The starting design is an antibody Fv that sits across a patch of helices and loops on a DUF2493 domain-containing protein. All structures and binding outcomes here are computed, not measured.

Target sequence: MRVLVCGGRHWSDKAPIRNVLNLIPKIEVLIEGEARGADRLAKKVAGKRKIPVKELSAKWDKHGKAAGPIRNRKMLDEGDPDIVLAFHRNLEKSKGTRDMLQKAVSEGVPAAVCRE

Starting design: VH: EVQLQQSGPELVQPGASVKISCKTSGYDISFHATHWVKQSHGKSLEWIGGIYVRRGFISYKQSFKDKATLTVDKSSSTAYMELNSLTSEDSAVYYCATKNFDYWGQGTLVTVSA VL: DILLTQSPAILSVSPGERVSFSCRASQSVEVDLHWFQQRINGSPRLLIEYISTRASGIPSRFSGSGSGTDFTLTINSVESEDIADYYCQQQKNKPITFGSGTKLEIK

The two are predicted to dock like this:
Amino acid sequence: MRVLVCGGRHWSDKAPIRNVLNLIPKIEVLIEGEARGADRLAKKVAGKRKIPVKELSAKWDKHGKAAGPIRNRKMLDEGDPDIVLAFHRNLEKSKGTRDMLQKAVSEGVPAAVCRE
Amino acid sequence: EVQLQQSGPELVQPGASVKISCKTSGYDISFHATHWVKQSHGKSLEWIGGIYVRRGFISYKQSFKDKATLTVDKSSSTAYMELNSLTSEDSAVYYCATKNFDYWGQGTLVTVSA
Amino acid sequence: DILLTQSPAILSVSPGERVSFSCRASQSVEVDLHWFQQRINGSPRLLIEYISTRASGIPSRFSGSGSGTDFTLTINSVESEDIADYYCQQQKNKPITFGSGTKLEIK
């Protein structure tokens, strides 16, 4: 299973990420966008489990305000995830996480949100 | 290199159906979406729908749900669009395109005789 | 459906001139606004994605700007190969929609 992780830049707790990833029997690759918080924590959790990680960073200097949406599209295109997992306490405050979820749903990719 | 090669022009009778092919190369059609777009003579581009093979997910513009049927044959890397119950309003050039519209087929002219 | 209105319908300019194409959306498309070129007898060609990012192989004379509902495509110095129709497109909401188009002519 190919797993894309996104979420809050202030997400600080590895435990929910580890617990959700442990529910997936075989993770072929973890796809993340190199943001602070959830993305970096997911990368660390995957590293300890020797799960391959596909990193796709936003290029803010090149794309400005569009860097996040462009990176999110690439995560779907190049990552080809089976599921999107978002770790965010308050989706109303995250344009980037909402954009990722909207793109996933618009292409028929299952998505789940973990608030805690 | 990515290429989309469409089937040739079609001249058809009203009420008939036509099936347009879009053969892809340079990428794995199973992991990408294929979009279909209509352009009537002298008019703008109109999105018909997109097929996302890996998910078995098809999205249609509402006005095309009963007109167009999108399919993919993975083994031949070919996307198809079938248009049914043709009328003169269906006379147009039809394009296939990649998920992000960065590559397009050459277009297929469909002419529905009066 | 999000309506994209392009103006003017026809631009007629001399080689070397600066031209601007306008695209207005009926509601915000955020950054999900893209531009296409279609030469006579040709397929659409992606020029600009996400307002201002040039697609691969697109000359630097093409640039894009705008936000929300008002967008502009600019050619800084028009060349004869730029004779084409130009379309904006939004992918923020399904159905994906294209603008009405602007035809560029060279005097």

The prefixes H: and L: mark the binder's heavy and light chains, each numbered sequentially, and unprefixed residues belong to the target. The heavy chain faces an acidic stretch made of Asp77, Asp80, Asp82 and Glu107. The light chain lies along Ala66, Pro69, Ile70 and Arg73, and also reaches His63, Gln102, Lys103 and Ser106. This design is the first lead.

## Mutant 1: H:R54K

In CDR-H2, H:Arg54 rests against Asp80 and forms salt bridges with Asp80 and Asp82. What happens with lysine here?

Prediction: Affinity increases, making this the current lead. Lysine keeps the Asp80 interactions, although the Asp82 bridge and a backbone hydrogen bond from L:Lys92 to Gln102 drop out. A positive charge still suits this acidic loop, but the contacts don't explain the gain.

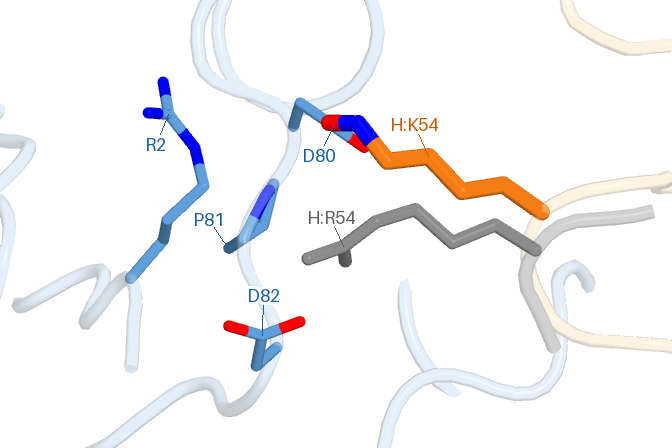
H:R54K near Asp80 and Asp82, with the old side chain gray, the new one orange and target residues blue. These views use one predicted model apiece and draw its polar contacts as dashes; the description keeps to bonds found in a majority of the models.

## Mutant 2: H:F57Y, H:N100H, L:T53I

H:Phe57 lies over Glu107 and Gly108. H:Asn100, in CDR-H3, touches Arg73 and hydrogen-bonds to Asp77, while L:Thr53, in CDR-L2, hydrogen-bonds to His63. How do tyrosine, histidine and isoleucine compare?

Prediction: Affinity increases, and all three edits carry forward. H:Tyr57 also reaches Ser106, H:His100 preserves the asparagine's interactions, and L:Ile53 touches His63 without the hydrogen bond. Broader surface contact may help, though no edit can be credited alone.

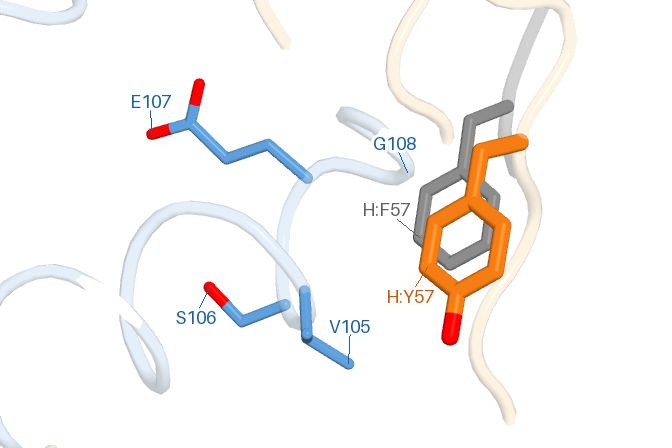
H:F57Y beside Ser106, Glu107 and Gly108.

## Mutant 3: H:Y52N, H:Y57D

H:Tyr52 leans on Glu107, and H:Tyr57 covers Ser106 through Gly108. Can small polar residues stand in for these CDR-H2 rings?

Prediction: Affinity decreases sharply, so the lead stays. Both replacements only graze the target. Lost packing is a likely cause, and the aspartate also brings negative charge toward Glu107.

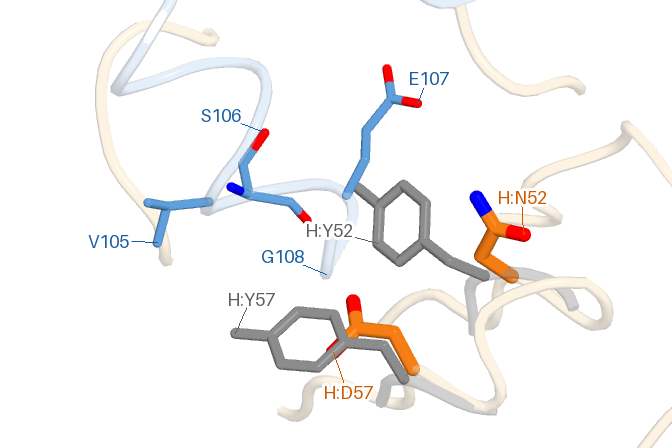
H:Y52N and H:Y57D near Ser106, Glu107 and Gly108.

## Mutant 4: H:Y52W, L:Y50H

H:Tyr52 contacts Glu107, while L:Tyr50 in CDR-L2 sits against Ala66, Pro69 and Ile70. What if the first ring grows and the second shrinks?

Prediction: Affinity decreases, and neither edit is kept. H:Trp52 still meets Glu107, but L:His50 misses Pro69. A smaller, more polar ring may cover this hydrophobic patch less well, though the tryptophan could also be responsible.

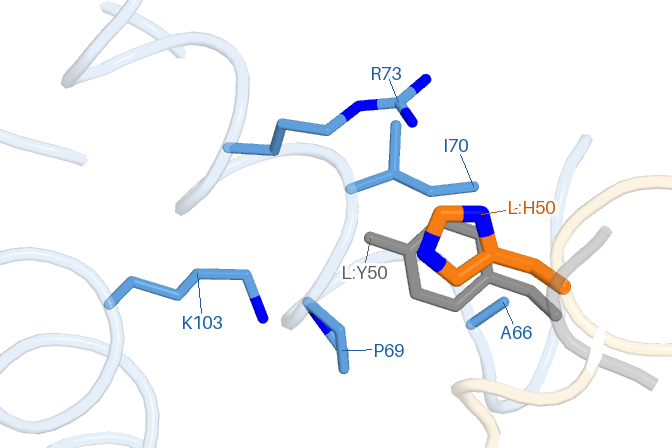
L:Y50H beside Ala66, Pro69 and Ile70.

## Mutant 5: H:F31P, L:D32E

In CDR-H1, H:Phe31 touches Asp80. In CDR-L1, L:Asp32 forms a salt bridge with Lys103 but sits near the like-charged Asp99. How do proline and a longer acid fare?

Prediction: Affinity increases, giving a new lead. H:Pro31 has no lasting target contact, and L:Glu32 has the same charged neighbors as before. The contacts leave the gain unexplained, though proline might stiffen its loop or glutamate reach Lys103 more comfortably.

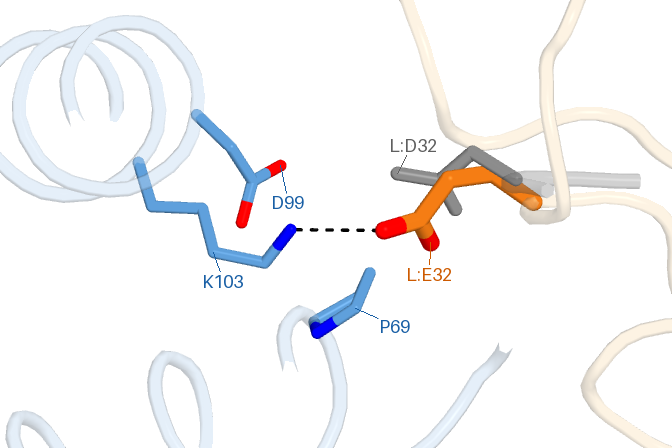
L:D32E near Asp99 and Lys103.

## Mutant 6: H:Y52W, H:H100Y

H:Tyr52 meets Glu107, and H:His100 nestles against Arg73 and Asp77, hydrogen-bonding to the latter. Is there room for larger rings?

Prediction: Affinity decreases, leaving the lead in place. Both replacements keep the same interactions, so the cause is unclear. H:Y52W has now appeared in two losses, which suggests a poorer fit without proving it.

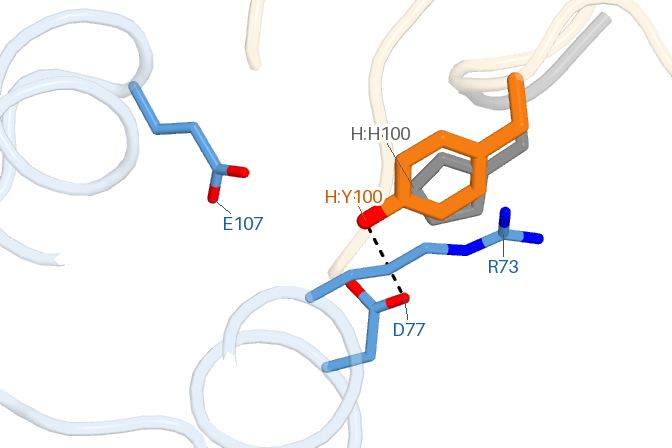
H:H100Y beside Arg73 and Asp77.

## Mutant 7: H:Y52N, H:Y57F, L:V31A

The two CDR-H2 tyrosines together cover Ser106 through Gly108, while L:Val31 touches Lys65, Ala66 and Pro69. What follows from trimming all three?

Prediction: Affinity decreases greatly, and the edits are dropped. H:Asn52 hydrogen-bonds to the Glu107 backbone, H:Phe57 keeps the tyrosine's contacts, and L:Ala31 reaches only Ala66. The new bond probably cannot make up for lost packing at H:52 and L:31.

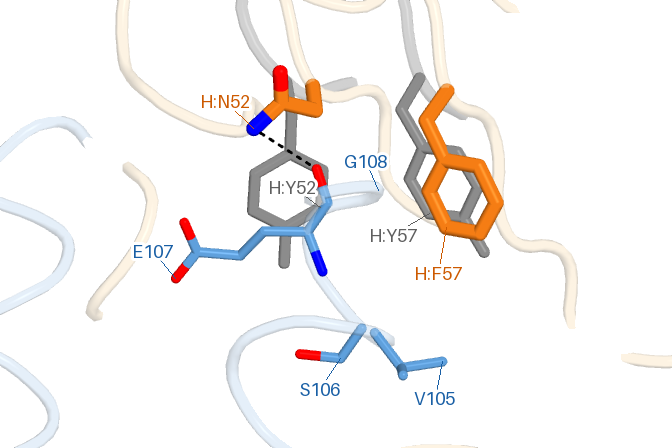
H:Y52N and H:Y57F near Ser106, Glu107 and Gly108.

## Mutant 8: H:S30T

H:Ser30, in CDR-H1, makes no consistent contact with the target. Does an extra methyl group matter?

Prediction: Affinity is essentially unchanged, and the lead keeps serine. Threonine also stays clear of the target, which probably explains the indifference.

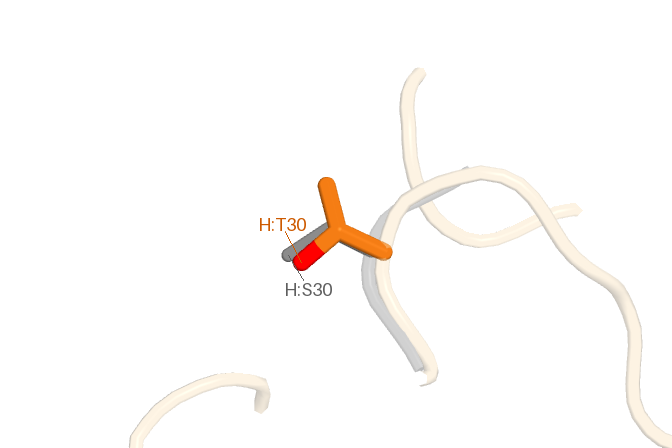
H:S30T, with no target residue close enough to draw.

## Mutant 9: H:K99P, L:R54L

H:Lys99 in CDR-H3 forms salt bridges with Asp77 and Glu107, whereas L:Arg54 has no regular target partner. What does removing both charges do?

Prediction: Affinity decreases, so both original residues stay. Neither replacement engages the target. Elsewhere, H:His32 gains contact with Asp77, but the framework residue L:Glu49 loses its bridge to Arg73. Losing the lysine's bridges is the likeliest cause, though proline may also reshape the loop.

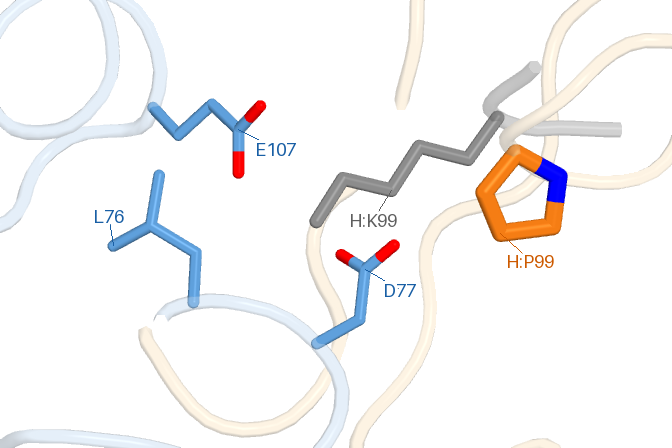
H:K99P near Asp77 and Glu107.

## Mutant 10: H:K99F, L:Y50D

H:Lys99 pairs with Asp77 and Glu107, and L:Tyr50 lies against Ala66, Ile70 and Arg73. Can one site take a ring and the other a charge?

Prediction: Affinity decreases steeply, and the lead stands. This mutant cannot be placed reliably on the target, so its contacts are unknown. Plausibly both edits are mismatched, with phenylalanine facing acids and aspartate facing a largely hydrophobic patch.

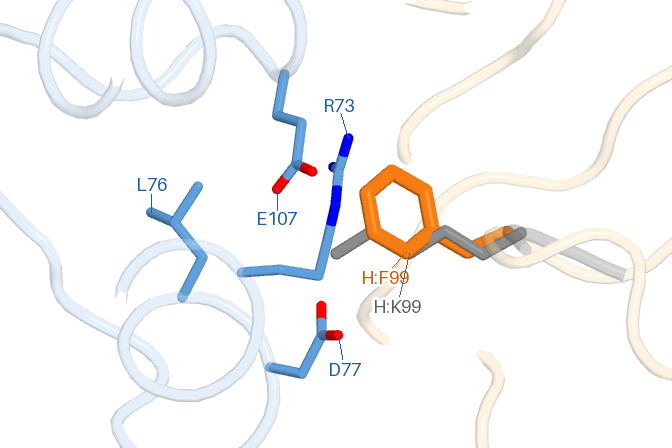
H:K99F near Asp77 and Glu107.

## Mutant 11: H:Y52Q, H:Y57N

H:Tyr52 and H:Tyr57 share Glu107, with the latter also spanning Ser106 and Gly108. Could neutral amides do their job?

Prediction: Affinity decreases, and the tyrosines remain. H:Gln52 hardly reaches Glu107. H:Asn57 still touches Glu107 and Gly108 and hydrogen-bonds to the Ser106 backbone, but that appears to be a poor trade for two broad rings.

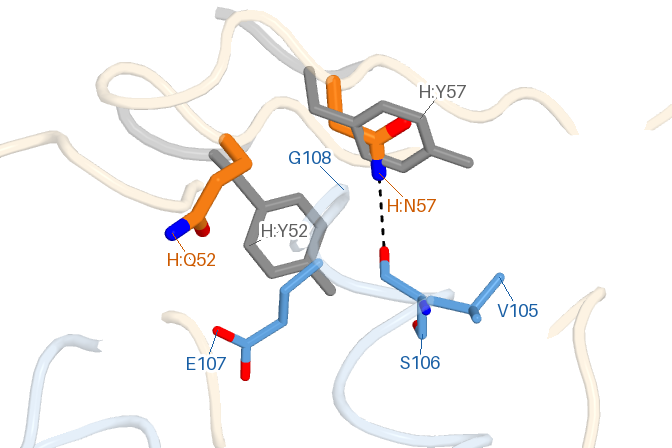
H:Y52Q and H:Y57N beside Ser106, Glu107 and Gly108.

## Mutant 12: L:K94L

In the current lead, L:Lys94 of CDR-L3 only brushes Ser106. What does a hydrophobic side chain do here?

Prediction: Affinity stays about level, and lysine is retained. Leucine settles against Ser106 while H:Tyr57 loses touch with it, so the two changes may cancel.

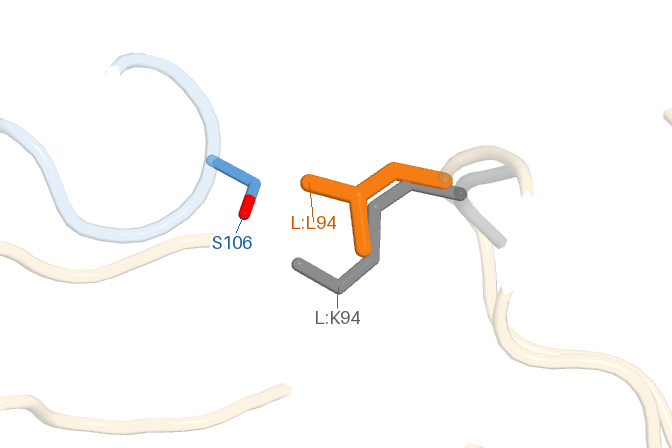
L:K94L next to Ser106.

## Mutant 13: L:Y50W, L:I96W

L:Tyr50 contacts Ala66, Ile70 and Arg73, while L:Ile96 in CDR-L3 has no persistent target contact. How does tryptophan fare at both sites?

Prediction: Affinity increases, and this becomes the current lead. L:Trp50 adds Pro69 to its contacts, while L:Trp96 stays off the target. Nearby, L:Lys94 closes in on Ser106 and L:Lys92 loses a bridge to Asp99. Fuller coverage of the hydrophobic patch is a plausible reason, though an indirect effect of L:Trp96 cannot be excluded.

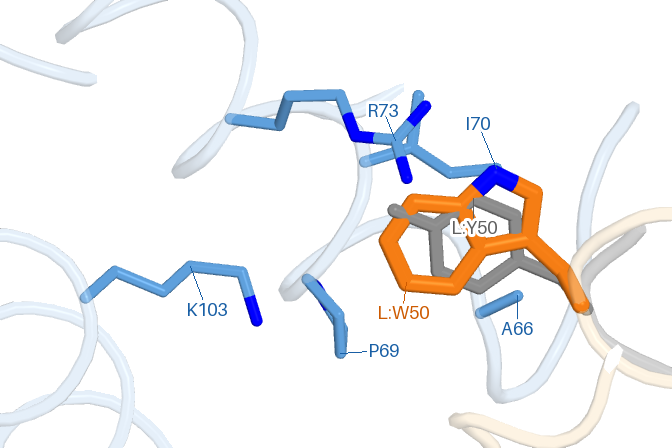
L:Y50W against Ala66, Pro69, Ile70 and Arg73.

## Mutant 14: L:Q91M

L:Gln91, in CDR-L3, hydrogen-bonded to Arg73 at the start but no longer holds any target contact. Does methionine change things?

Prediction: Affinity shows no real change, so glutamine stays. Methionine finds no partner either, although L:Trp96 now touches Ser106. This side chain seems to contribute little directly.

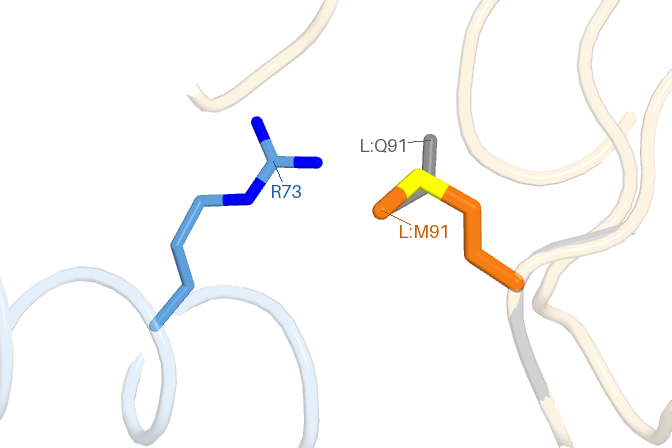
L:Q91M near Arg73.

## Mutant 15: H:Y52T, H:Y57G

H:Tyr52 rests on Glu107, and H:Tyr57 on Glu107 and Gly108. What happens with much smaller residues?

Prediction: Affinity decreases, and the lead is unchanged. Threonine still touches Glu107, but glycine, lacking a side chain, loses contact. Reduced packing is again the likely cost, perhaps along with a looser loop.

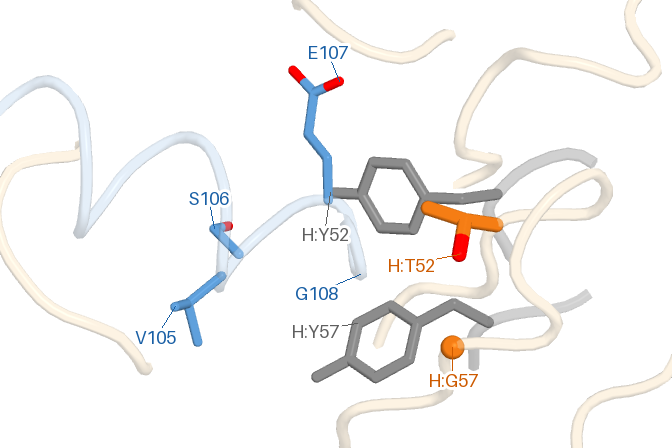
H:Y52T and H:Y57G near Glu107 and Gly108.

## Mutant 16: H:R55N, L:W50L

H:Arg55 in CDR-H2 forms a salt bridge with Asp82 and touches Val109. L:Trp50 spans Ala66, Pro69, Ile70 and Arg73. How do asparagine and leucine compare?

Prediction: Affinity decreases, so neither edit is adopted. H:Asn55 trades the bridge for hydrogen bonds to the Glu107 and Gly108 backbone. L:Leu50 touches only Ile70, and L:Val31 slips off Lys65 and Ala66. The lost charge pair and the reduced coverage could each contribute.

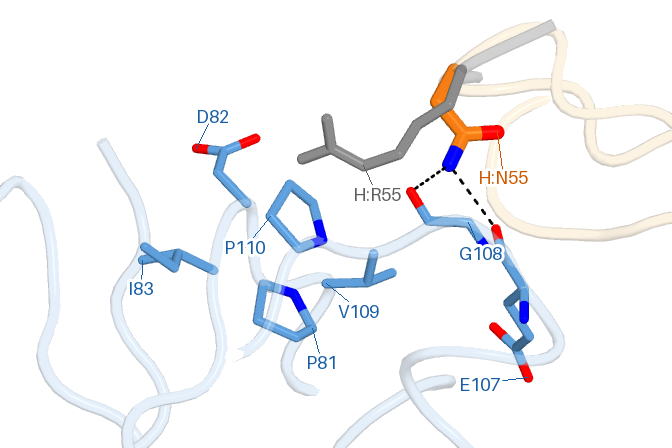
H:R55N near Asp82, Glu107, Gly108 and Val109.

## What this target wants

The best design is mutant 13, which carries H:F31P, H:R54K, H:F57Y, H:N100H, L:D32E, L:Y50W, L:T53I and L:I96W. Its predicted affinity is far higher than the starting design's, and its interface is modelled with confidence.

Final design: VH: EVQLQQSGPELVQPGASVKISCKTSGYDISPHATHWVKQSHGKSLEWIGGIYVKRGYISYKQSFKDKATLTVDKSSSTAYMELNSLTSEDSAVYYCATKHFDYWGQGTLVTVSA VL: DILLTQSPAILSVSPGERVSFSCRASQSVEVELHWFQQRINGSPRLLIEWISIRASGIPSRFSGSGSGTDFTLTINSVESEDIADYYCQQQKNKPWTFGSGTKLEIK

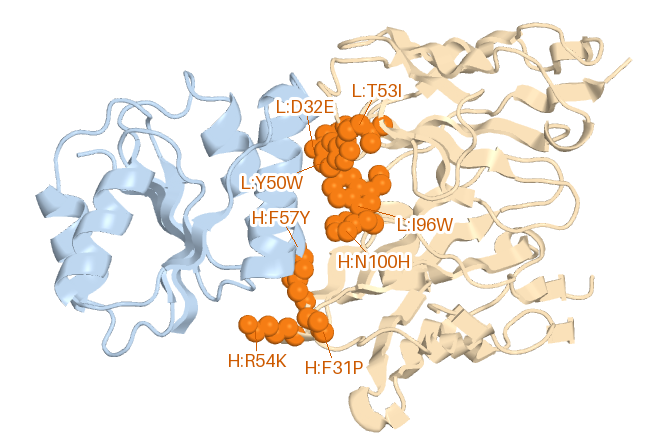
The final complex, with the target pale blue, the binder pale orange and side chains that differ from the start as orange spheres.

Most edits came in groups, so preferences at single positions are inferences. The predictions favor positive charge against the acidic stretch: H:Lys54 and H:Arg55 at Asp80 and Asp82, and H:Lys99 at Asp77 and Glu107. They favor tyrosines at H:52 and H:57 over the Glu107 region, with H:His100 hydrogen-bonding to Asp77.

On the light chain, they favor a large aromatic residue at L:50 across Ala66, Pro69, Ile70 and Arg73, flanked by the hydrophobic L:Val31 and L:Ile53. L:Glu32 and L:Glu49 supply negative charge for Lys103 and Arg73, while CDR-L3 hydrogen-bonds to Gln102 and Ser106. The edits tried at H:30, L:91 and L:94 make little difference.

The predictions argue against removing the charge at H:55 or H:99, shrinking L:50, or swapping the CDR-H2 tyrosines for small or polar residues, even ones that gain a backbone hydrogen bond. Extra bulk is not always welcome either, since both mutants with tryptophan at H:52 lose predicted affinity.